Target, a DUF4402 domain-containing protein from Sphingomonas: MRFNICLAAIAATVALASPAAAQTSASAQAEARGLVLQPLTLTRVDDLDFGTVLASATAGSVTINENTGSRSVAGGVTAVATGPGQRALFTGAGTPGQQVSLSMTTPTFLISGPNAIAVTSMSLDAGGATTRTIGATGTFDVGVGGVFAIAANQPNGLYTASFDLTAQYP

Starting minibinder: QEERRRRLREYRRELREFLEEDEREFDAALDDGGGYSPFTSRMAIFLQGSGDEELAEMFREIMIAPSEERRRLRREFLEELRRRQ

In silico complex, binder last:
């Protein structure tokens, strides 16, 4: 029995043929994009007001809830029902669905002539969240509450300070 | 620039005057744990007008603190006042 061996010469062609001569045209797709936003506005609707209270010979405090605007008092402070106070309220406007970043200055004291009370704290609504989403109508709300320390025998008067709320696109 | 330096000099002068003239009355006002005092109000108004937020915050903490903490907080505040002279 004779074996006929066909020598299949596997020509290992050196694959150094010029691959650069493949095509006479090429295409690529790219995206053009940009984001246009509406101007951001912020308007004060209501001031923070702890309302009318009576001091006594015992120190206490007044709280305005940042979410509800409800007032509560502690210690020697008595609430006067005809002056219930309110949370501060701000209304913002901008592009629906966009996020905004909030920051707030907090006054350390409220002043009435020669007299001061300490601001224990001030708080943003929504669990203190500093990021808000502009609603489908192009608006959002921010509530502000606080806690105010009333000394024993605190002098009567209107105690005030200014504070700023700032909103910006991130 | 010149205005800012003048305001700083005035601020430091007023702190020194407070430490020299009113420290004893300040101590007496802070011994009671929530009593109103003209001297605590005067300091609060000064600090608010000064723009020194750190000192104002330290003083607010004294005003709201329970009486057992006031001696320590007062000492810390007075030390910081002297440091700023």
């Amino acid at each position: 029995m004779r074996f006929n061996i066909c020598l299949a010469a596997i020509a290992a062609t050196v694959a150094l043929a010029s691959p650069a001569a493949a095509q006479t045209s090429a295409s690529a797709q790219a995206e053009a994009r940009g984001l246009v936003l509406q101007p951001l506005t912020l308007t004060r609707v209501d001031d923070l007001d702890f309302g009318t209270v009576l001091a006594s010979a015992t120190a206490g405090s007044v709280t305005i809830n940042e979410n509800t605007g409800s007032r509560s008092v502690a210690g020697g402070v008595t609430a006067v029902a005809t002056g219930p106070g309110q949370r501060a309220l701000f209304t913002g406007a901008g592009t629906p669905g966009q996020q905004v970043s909030l920051s707030m200055t907090t006054p350390t004291f409220l002043i009435s002539g020669p007299n001061a009370i300490a601001v224990t704290s001030m708080s943003l609504d929504a669990g203190g969240a500093t990021t808000r989403t502009i609603g489908a109508t192009g608006t959002f709300d921010v509530g502000v509450g606080g806690v105010f320390a009333i000394a024993a025998n605190q002098p009567n008067g209107l105690y005030t300070a200014s504070f700023d709320l700032t909103a910006q696109y991130p | 620039q010149e205005e800012r330096r003048r305001r700083l000099r005035e601020y430091r002068r007023e702190l020194r005057e407070f430490l020299e003239e009113d420290e004893r009355e300040f101590d007496a006002a802070l011994d009671d744990g929530g009593g109103y005092s003209p001297f605590t109000s005067r300091m609060a108004i000064f600090l608010q007008g000064s723009g020194d937020e750190e000192l104002a915050e330290m003083f607010r903490e004294i005003m709201i603190a329970p009486s057992e903490e006031r001696r320590r907080l007062r000492r810390e505040f007075l030390e910081e006042l002297r440091r700023r002279q």

The binder's second and third helices lie across target Phe109, Ile111 and their neighbors, while binder Tyr36 reaches from a loop to target Asn115, Ala152, Gln154 and Pro155. All structures and binding effects here are computed, not measured in a laboratory. Each step makes substitutions in the working design, the best binder so far, and is compared with it.

## Step 1

What does p.Ala44Ser do in helix 2?

Prediction: The variant is expected to be a much weaker binder and is dropped. Ala44 rests against target Phe109, and with serine the binder cannot be placed reliably. A hydroxyl probably suits this nonpolar contact poorly.

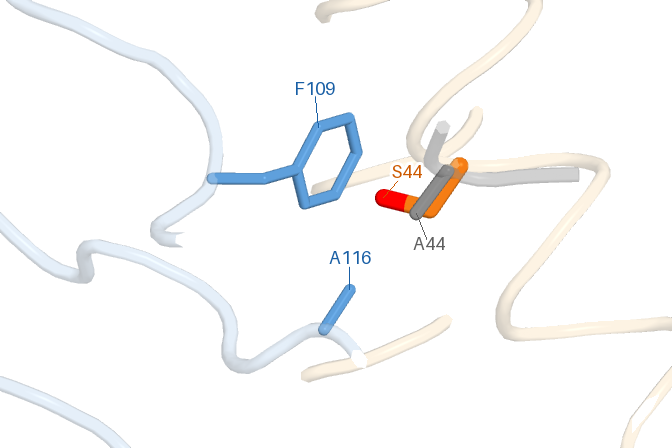
Substitution p.Ala44Ser, overlaid on the earlier pose, with the old side chain gray, the new orange, and target Phe109 and Ala116 blue. Dashes in these pictures mark polar contacts in a single prediction; the text follows the consensus of the predictions, so the two can differ.

## Step 2

How does helix 3 take p.Phe59Leu + p.Ile64Leu?

Prediction: Predicted binding is improved, and both substitutions are kept. Leu59 preserves the contact with target Phe109, while Leu64 meets target Ala118 as well as Thr120. That broader packing may help, though neither change is tested alone.

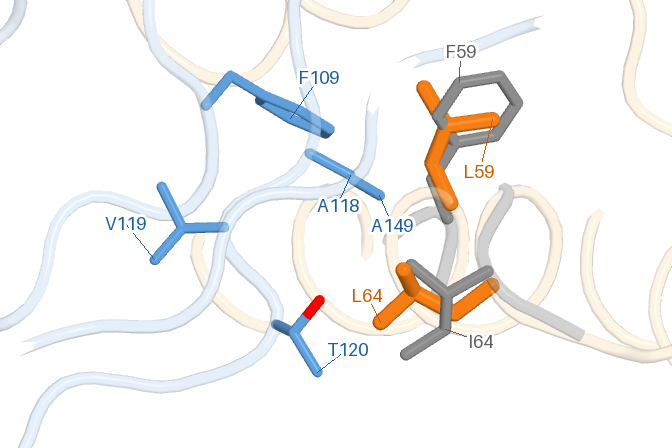
Substitutions p.Phe59Leu + p.Ile64Leu beside target Phe109, Ala118 and Thr120.

## Step 3

What follows from p.Gly34Phe + p.Gln48Trp?

Prediction: A weaker binder is expected, so neither stays. Loop residue 34 trades a backbone hydrogen bond with target Ala152 for packing against target Ala59. In helix 2, Trp48 covers target Pro107, Thr108 and Phe109 but loses glutamine's hydrogen bonds to the target backbone. The added packing apparently cannot replace those bonds.

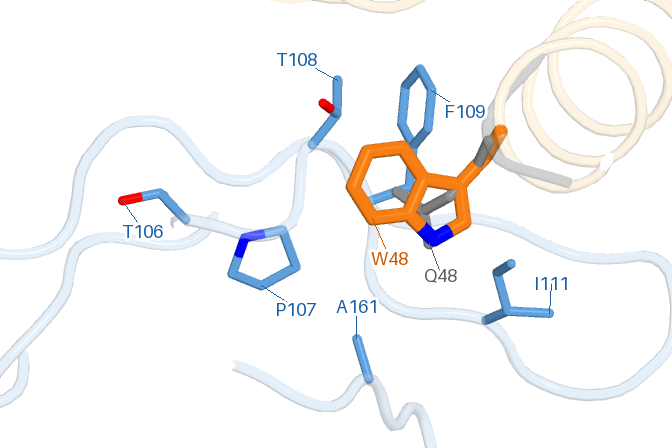
Substitution p.Gln48Trp beside target Pro107, Thr108 and Phe109.

## Step 4

What about p.Arg42Val + p.Ile45Leu + p.Arg60Thr?

Prediction: Predicted binding is sharply reduced, with no reliable complex, and the working design stands. Arg42 only grazes the target, but Ile45 contacts target Ile111 and Pro114, and Arg60 hydrogen-bonds to the backbone of target Val119 and Thr120. Positions 45 and 60 are therefore the likelier causes.

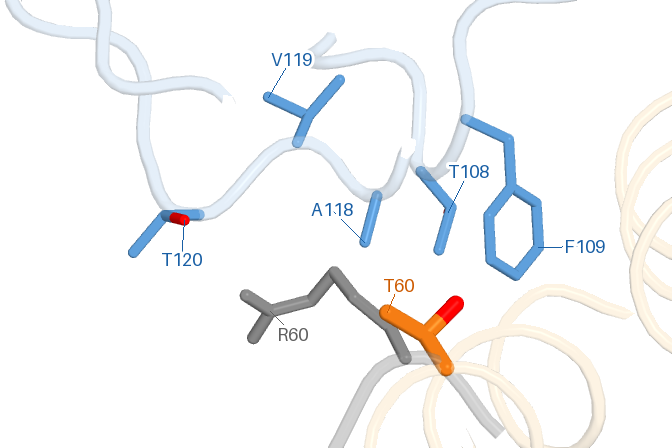
Substitution p.Arg60Thr, overlaid on the earlier pose, near target Phe109, Val119 and Thr120.

## Step 5

How does p.Ala56Thr + p.Glu57Met + p.Arg60His fare?

Prediction: This helix 3 variant is expected to be a weaker binder and is set aside. Thr56 adds contact with target Phe109, and Met57 makes no lasting contact. His60 retains the bond to target Val119 but not Thr120, perhaps because histidine is shorter than arginine.

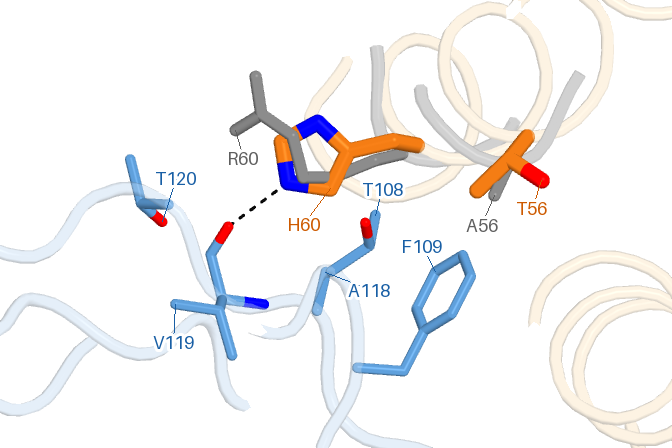
Substitutions p.Ala56Thr + p.Arg60His beside target Thr108, Phe109, Val119 and Thr120.

## Step 6

What does p.Glu53Arg do in helix 3?

Prediction: It improves predicted binding and joins the working design. Glu53 has no stable partner on the target, whereas arginine hydrogen-bonds to both the side chain and backbone of target Thr106. This seems to outweigh losing Arg60's bond to target Thr120 and Met63's contact with target Ala118.

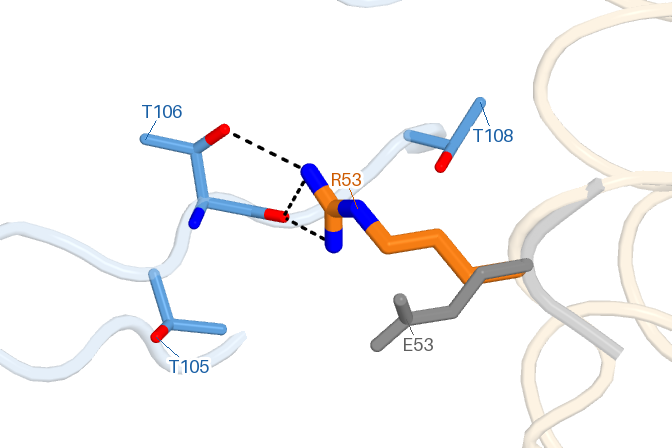
Substitution p.Glu53Arg beside target Thr105, Thr106 and Thr108.

## Step 7

What happens with p.Ile45Val in helix 2?

Prediction: Predicted binding is essentially unchanged, and isoleucine stays. Valine is one carbon smaller yet still reaches target Ile111, Pro114 and Asn115, suggesting that the extra carbon is dispensable.

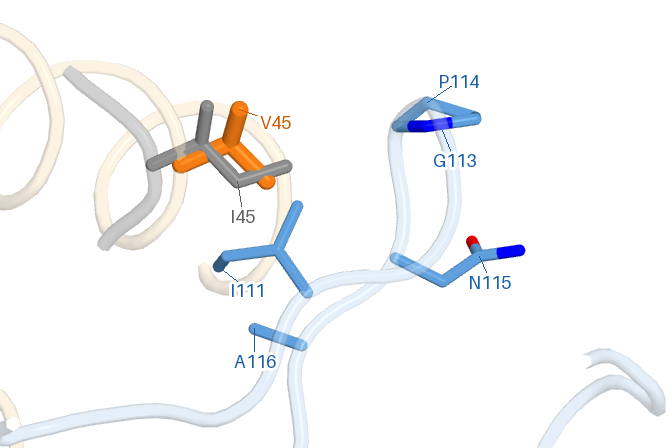
Substitution p.Ile45Val beside target Ile111, Pro114 and Asn115.

## Step 8

What comes of p.Ala44Ile + p.Arg60Leu?

Prediction: A far weaker binder is expected, with no dependable placement, and both are discarded. Isoleucine may crowd target Phe109 where alanine fits, and leucine's side chain cannot reproduce Arg60's hydrogen bond to target Val119. Either could be responsible.

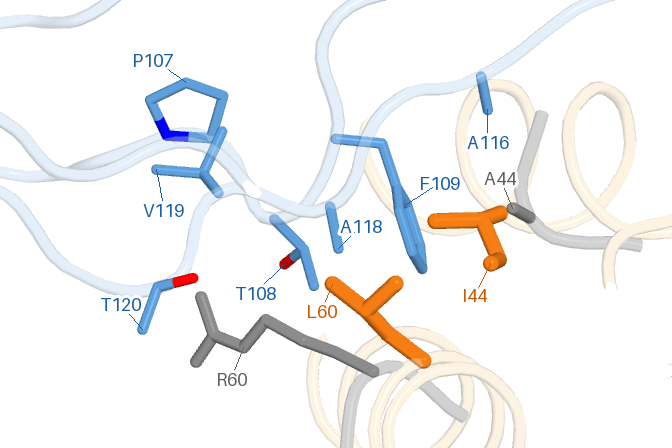
Substitutions p.Ala44Ile + p.Arg60Leu, overlaid on the earlier pose, near target Thr108, Phe109 and Val119.

## Step 9

What is the effect of p.Gln1Ser?

Prediction: Predicted binding is about the same, so Gln1 remains. Neither residue at the binder's amino terminus engages the target consistently.

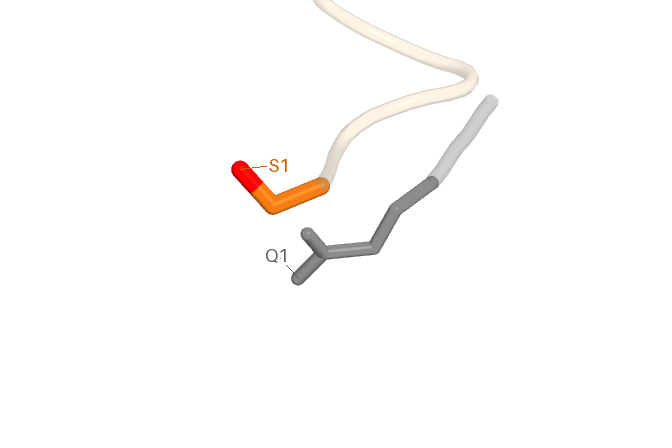
Substitution p.Gln1Ser, with the old binder overlaid on the new pose and no target residue close enough to draw.

## Step 10

How does the design respond to p.Ile45Leu + p.Met63Ala?

Prediction: Predicted binding is greatly reduced, and the pair is dropped. Leu45 holds target Ile111 but loses Pro114 and Asn115, while Ala63 gives up methionine's packing against target Phe109. Binder Tyr36 also loses target Gln154. Thinner packing probably outweighs the contacts gained by binder Glu57 and Arg60.

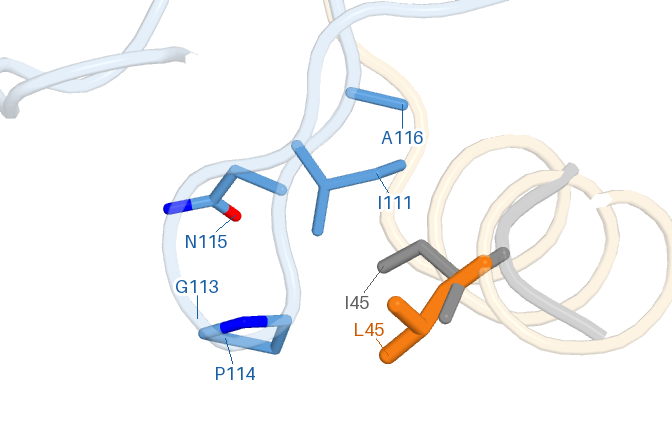
Substitution p.Ile45Leu beside target Ile111, Pro114 and Asn115.

## Step 11

What does p.Leu64His do in helix 3?

Prediction: The variant is expected to be a much weaker binder, so leucine stays. Histidine keeps target Ala118 and Thr120, adds Ala149 and hydrogen-bonds to Thr120, so the contacts do not explain the result. Partly burying a polar ring may carry a cost.

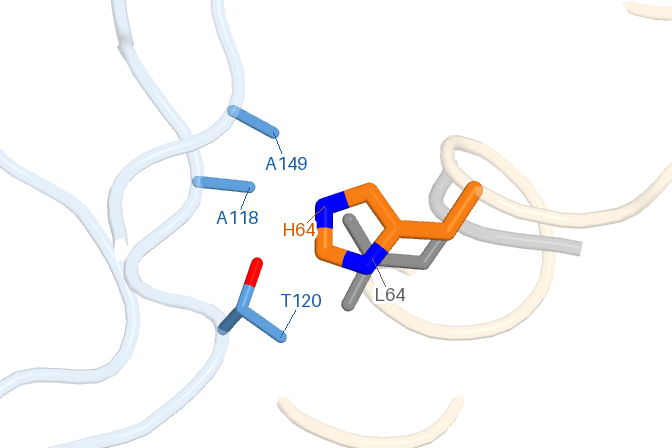
Substitution p.Leu64His beside target Ala118, Thr120 and Ala149.

## Step 12

What about p.Asp22Leu + p.Ser41Gly + p.Ile45Val?

Prediction: A stronger binder is expected, and all three carry forward. Leu22 in helix 1 makes no lasting target contact, and Val45 holds target Ile111 and Pro114. Gly41 in helix 2 gives up serine's hydrogen bond to the backbone of target Ala116, but binder Tyr36 now bonds there and also meets target Ala151. Binder Met63 regains target Ala118. Glycine may make room for the tyrosine, though its contribution is not isolated.

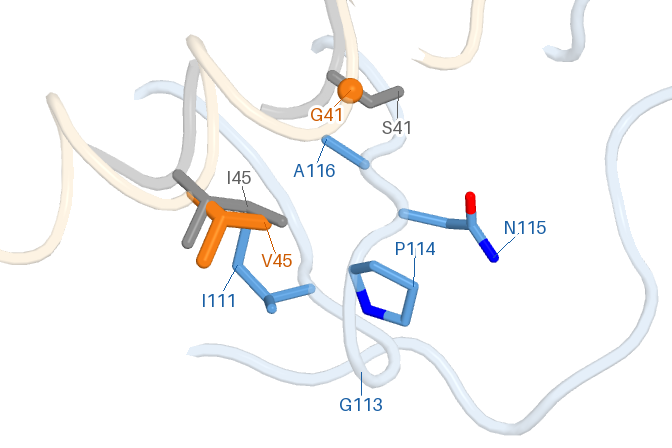
Substitutions p.Ser41Gly + p.Ile45Val beside target Ile111, Pro114, Asn115 and Ala116.

## Step 13

What follows from p.Val45Ile + p.Arg53Pro + p.Met63Lys?

Prediction: Predicted binding is strongly reduced, and none is kept. Ile45 matches valine's contacts, but Pro53 loses the bonds to target Thr106, and Lys63 only brushes target Phe109 and Ala118. The lost bonds and a charge beside this nonpolar patch are both plausible causes.

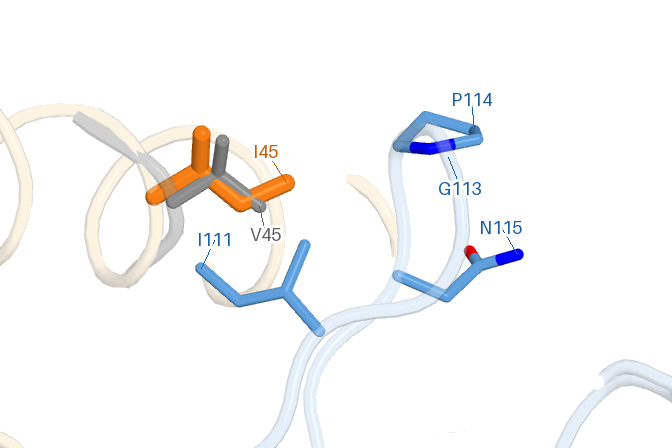
Substitution p.Val45Ile beside target Ile111 and Pro114.

## Step 14

How does p.Met63Leu fare in helix 3?

Prediction: Predicted binding is roughly unchanged, and methionine stays. Leucine merely grazes target Phe109, and binder Leu64 loses target Ala118. The lighter contact seems tolerable, perhaps because a sizable nonpolar side chain remains.

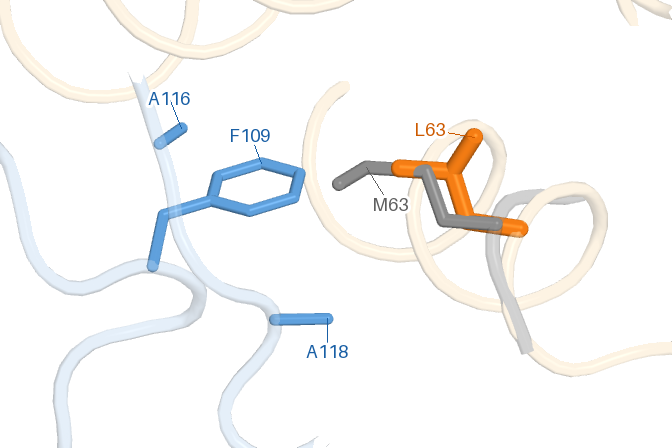
Substitution p.Met63Leu beside target Phe109, Ala116 and Ala118.

## Step 15

What happens with p.Val45Phe + p.Glu57Gln + p.Leu64Glu?

Prediction: A much weaker binder is expected, and the working design stands. Phe45 loses target Pro114, while Gln57 stays peripheral. Glu64 hydrogen-bonds to target Thr120 but puts a charge against Ala118 and Ala149, which may be costly. Elsewhere, despite some new packing, binder Tyr36 loses target Gln154 and binder Arg53 loses its bond to the target Thr106 side chain.

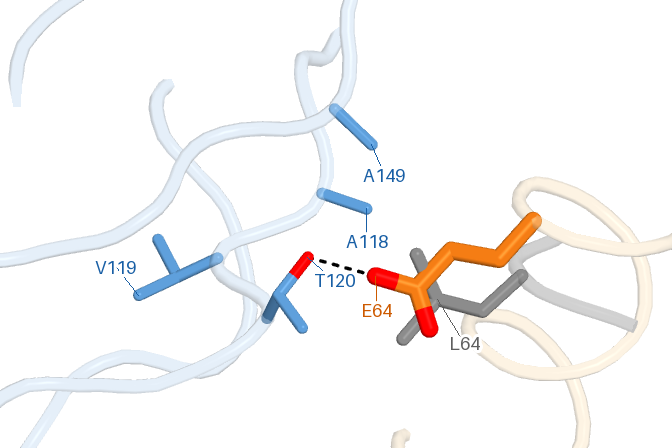
Substitution p.Leu64Glu beside target Ala118, Thr120 and Ala149.

## Step 16

What comes of p.Tyr36Arg + p.Arg60Glu + p.Leu64Glu?

Prediction: Predicted binding is greatly reduced, no reliable complex emerges, and all three are discarded. They remove the aromatic ring against target Asn115 and Pro155, the hydrogen-bond donor to target Val119 and Thr120, and the leucine against target Ala118. Their separate effects are unknown.

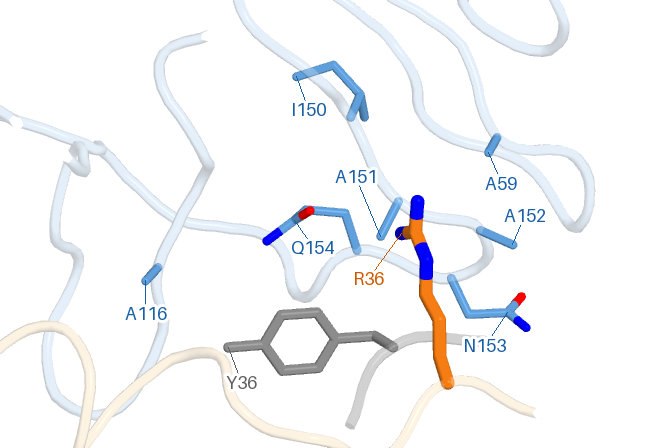
Substitution p.Tyr36Arg, overlaid on the earlier pose, near target Ala116, Ala151, Ala152 and Gln154.

## The resulting design

The best design, from step 12, carries p.Asp22Leu + p.Ser41Gly + p.Ile45Val + p.Glu53Arg + p.Phe59Leu + p.Ile64Leu. Its interface is modelled with confidence, and it is expected to be a far stronger binder than the start.

Final sequence: QEERRRRLREYRRELREFLEELEREFDAALDDGGGYSPFTGRMAVFLQGSGDRELAEMLREIMLAPSEERRRLRREFLEELRRRQ

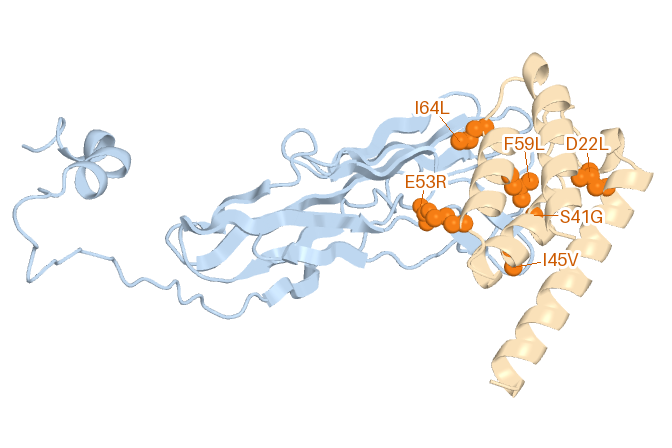
The whole final complex, with the target pale blue, the binder pale orange and side chains that differ from the start as orange spheres.

What does this target want from a binder?

The predictions favor nonpolar packing around target Phe109, supplied by a small Ala44, Leu59, and methionine or leucine at binder position 63. They prefer beta-branched valine or isoleucine at 45 against target Ile111 and Pro114, and leucine at 64 against target Ala118 and Thr120.

Around this patch, they favor side chains that hydrogen-bond to the target's backbone: binder Gln48 to Thr108 and Phe109, Arg53 to Thr106, Arg60 to Val119 and Thr120, and Tyr36, in a design with Gly41, to Ala116.

They disfavor serine at 44 and histidine at 64. Less certainly, since these come only in combinations, they argue against bulk at 44, leucine or phenylalanine at 45, tryptophan at 48, alanine or lysine at 63, glutamate at 64, and replacing Tyr36, Arg53 or Arg60.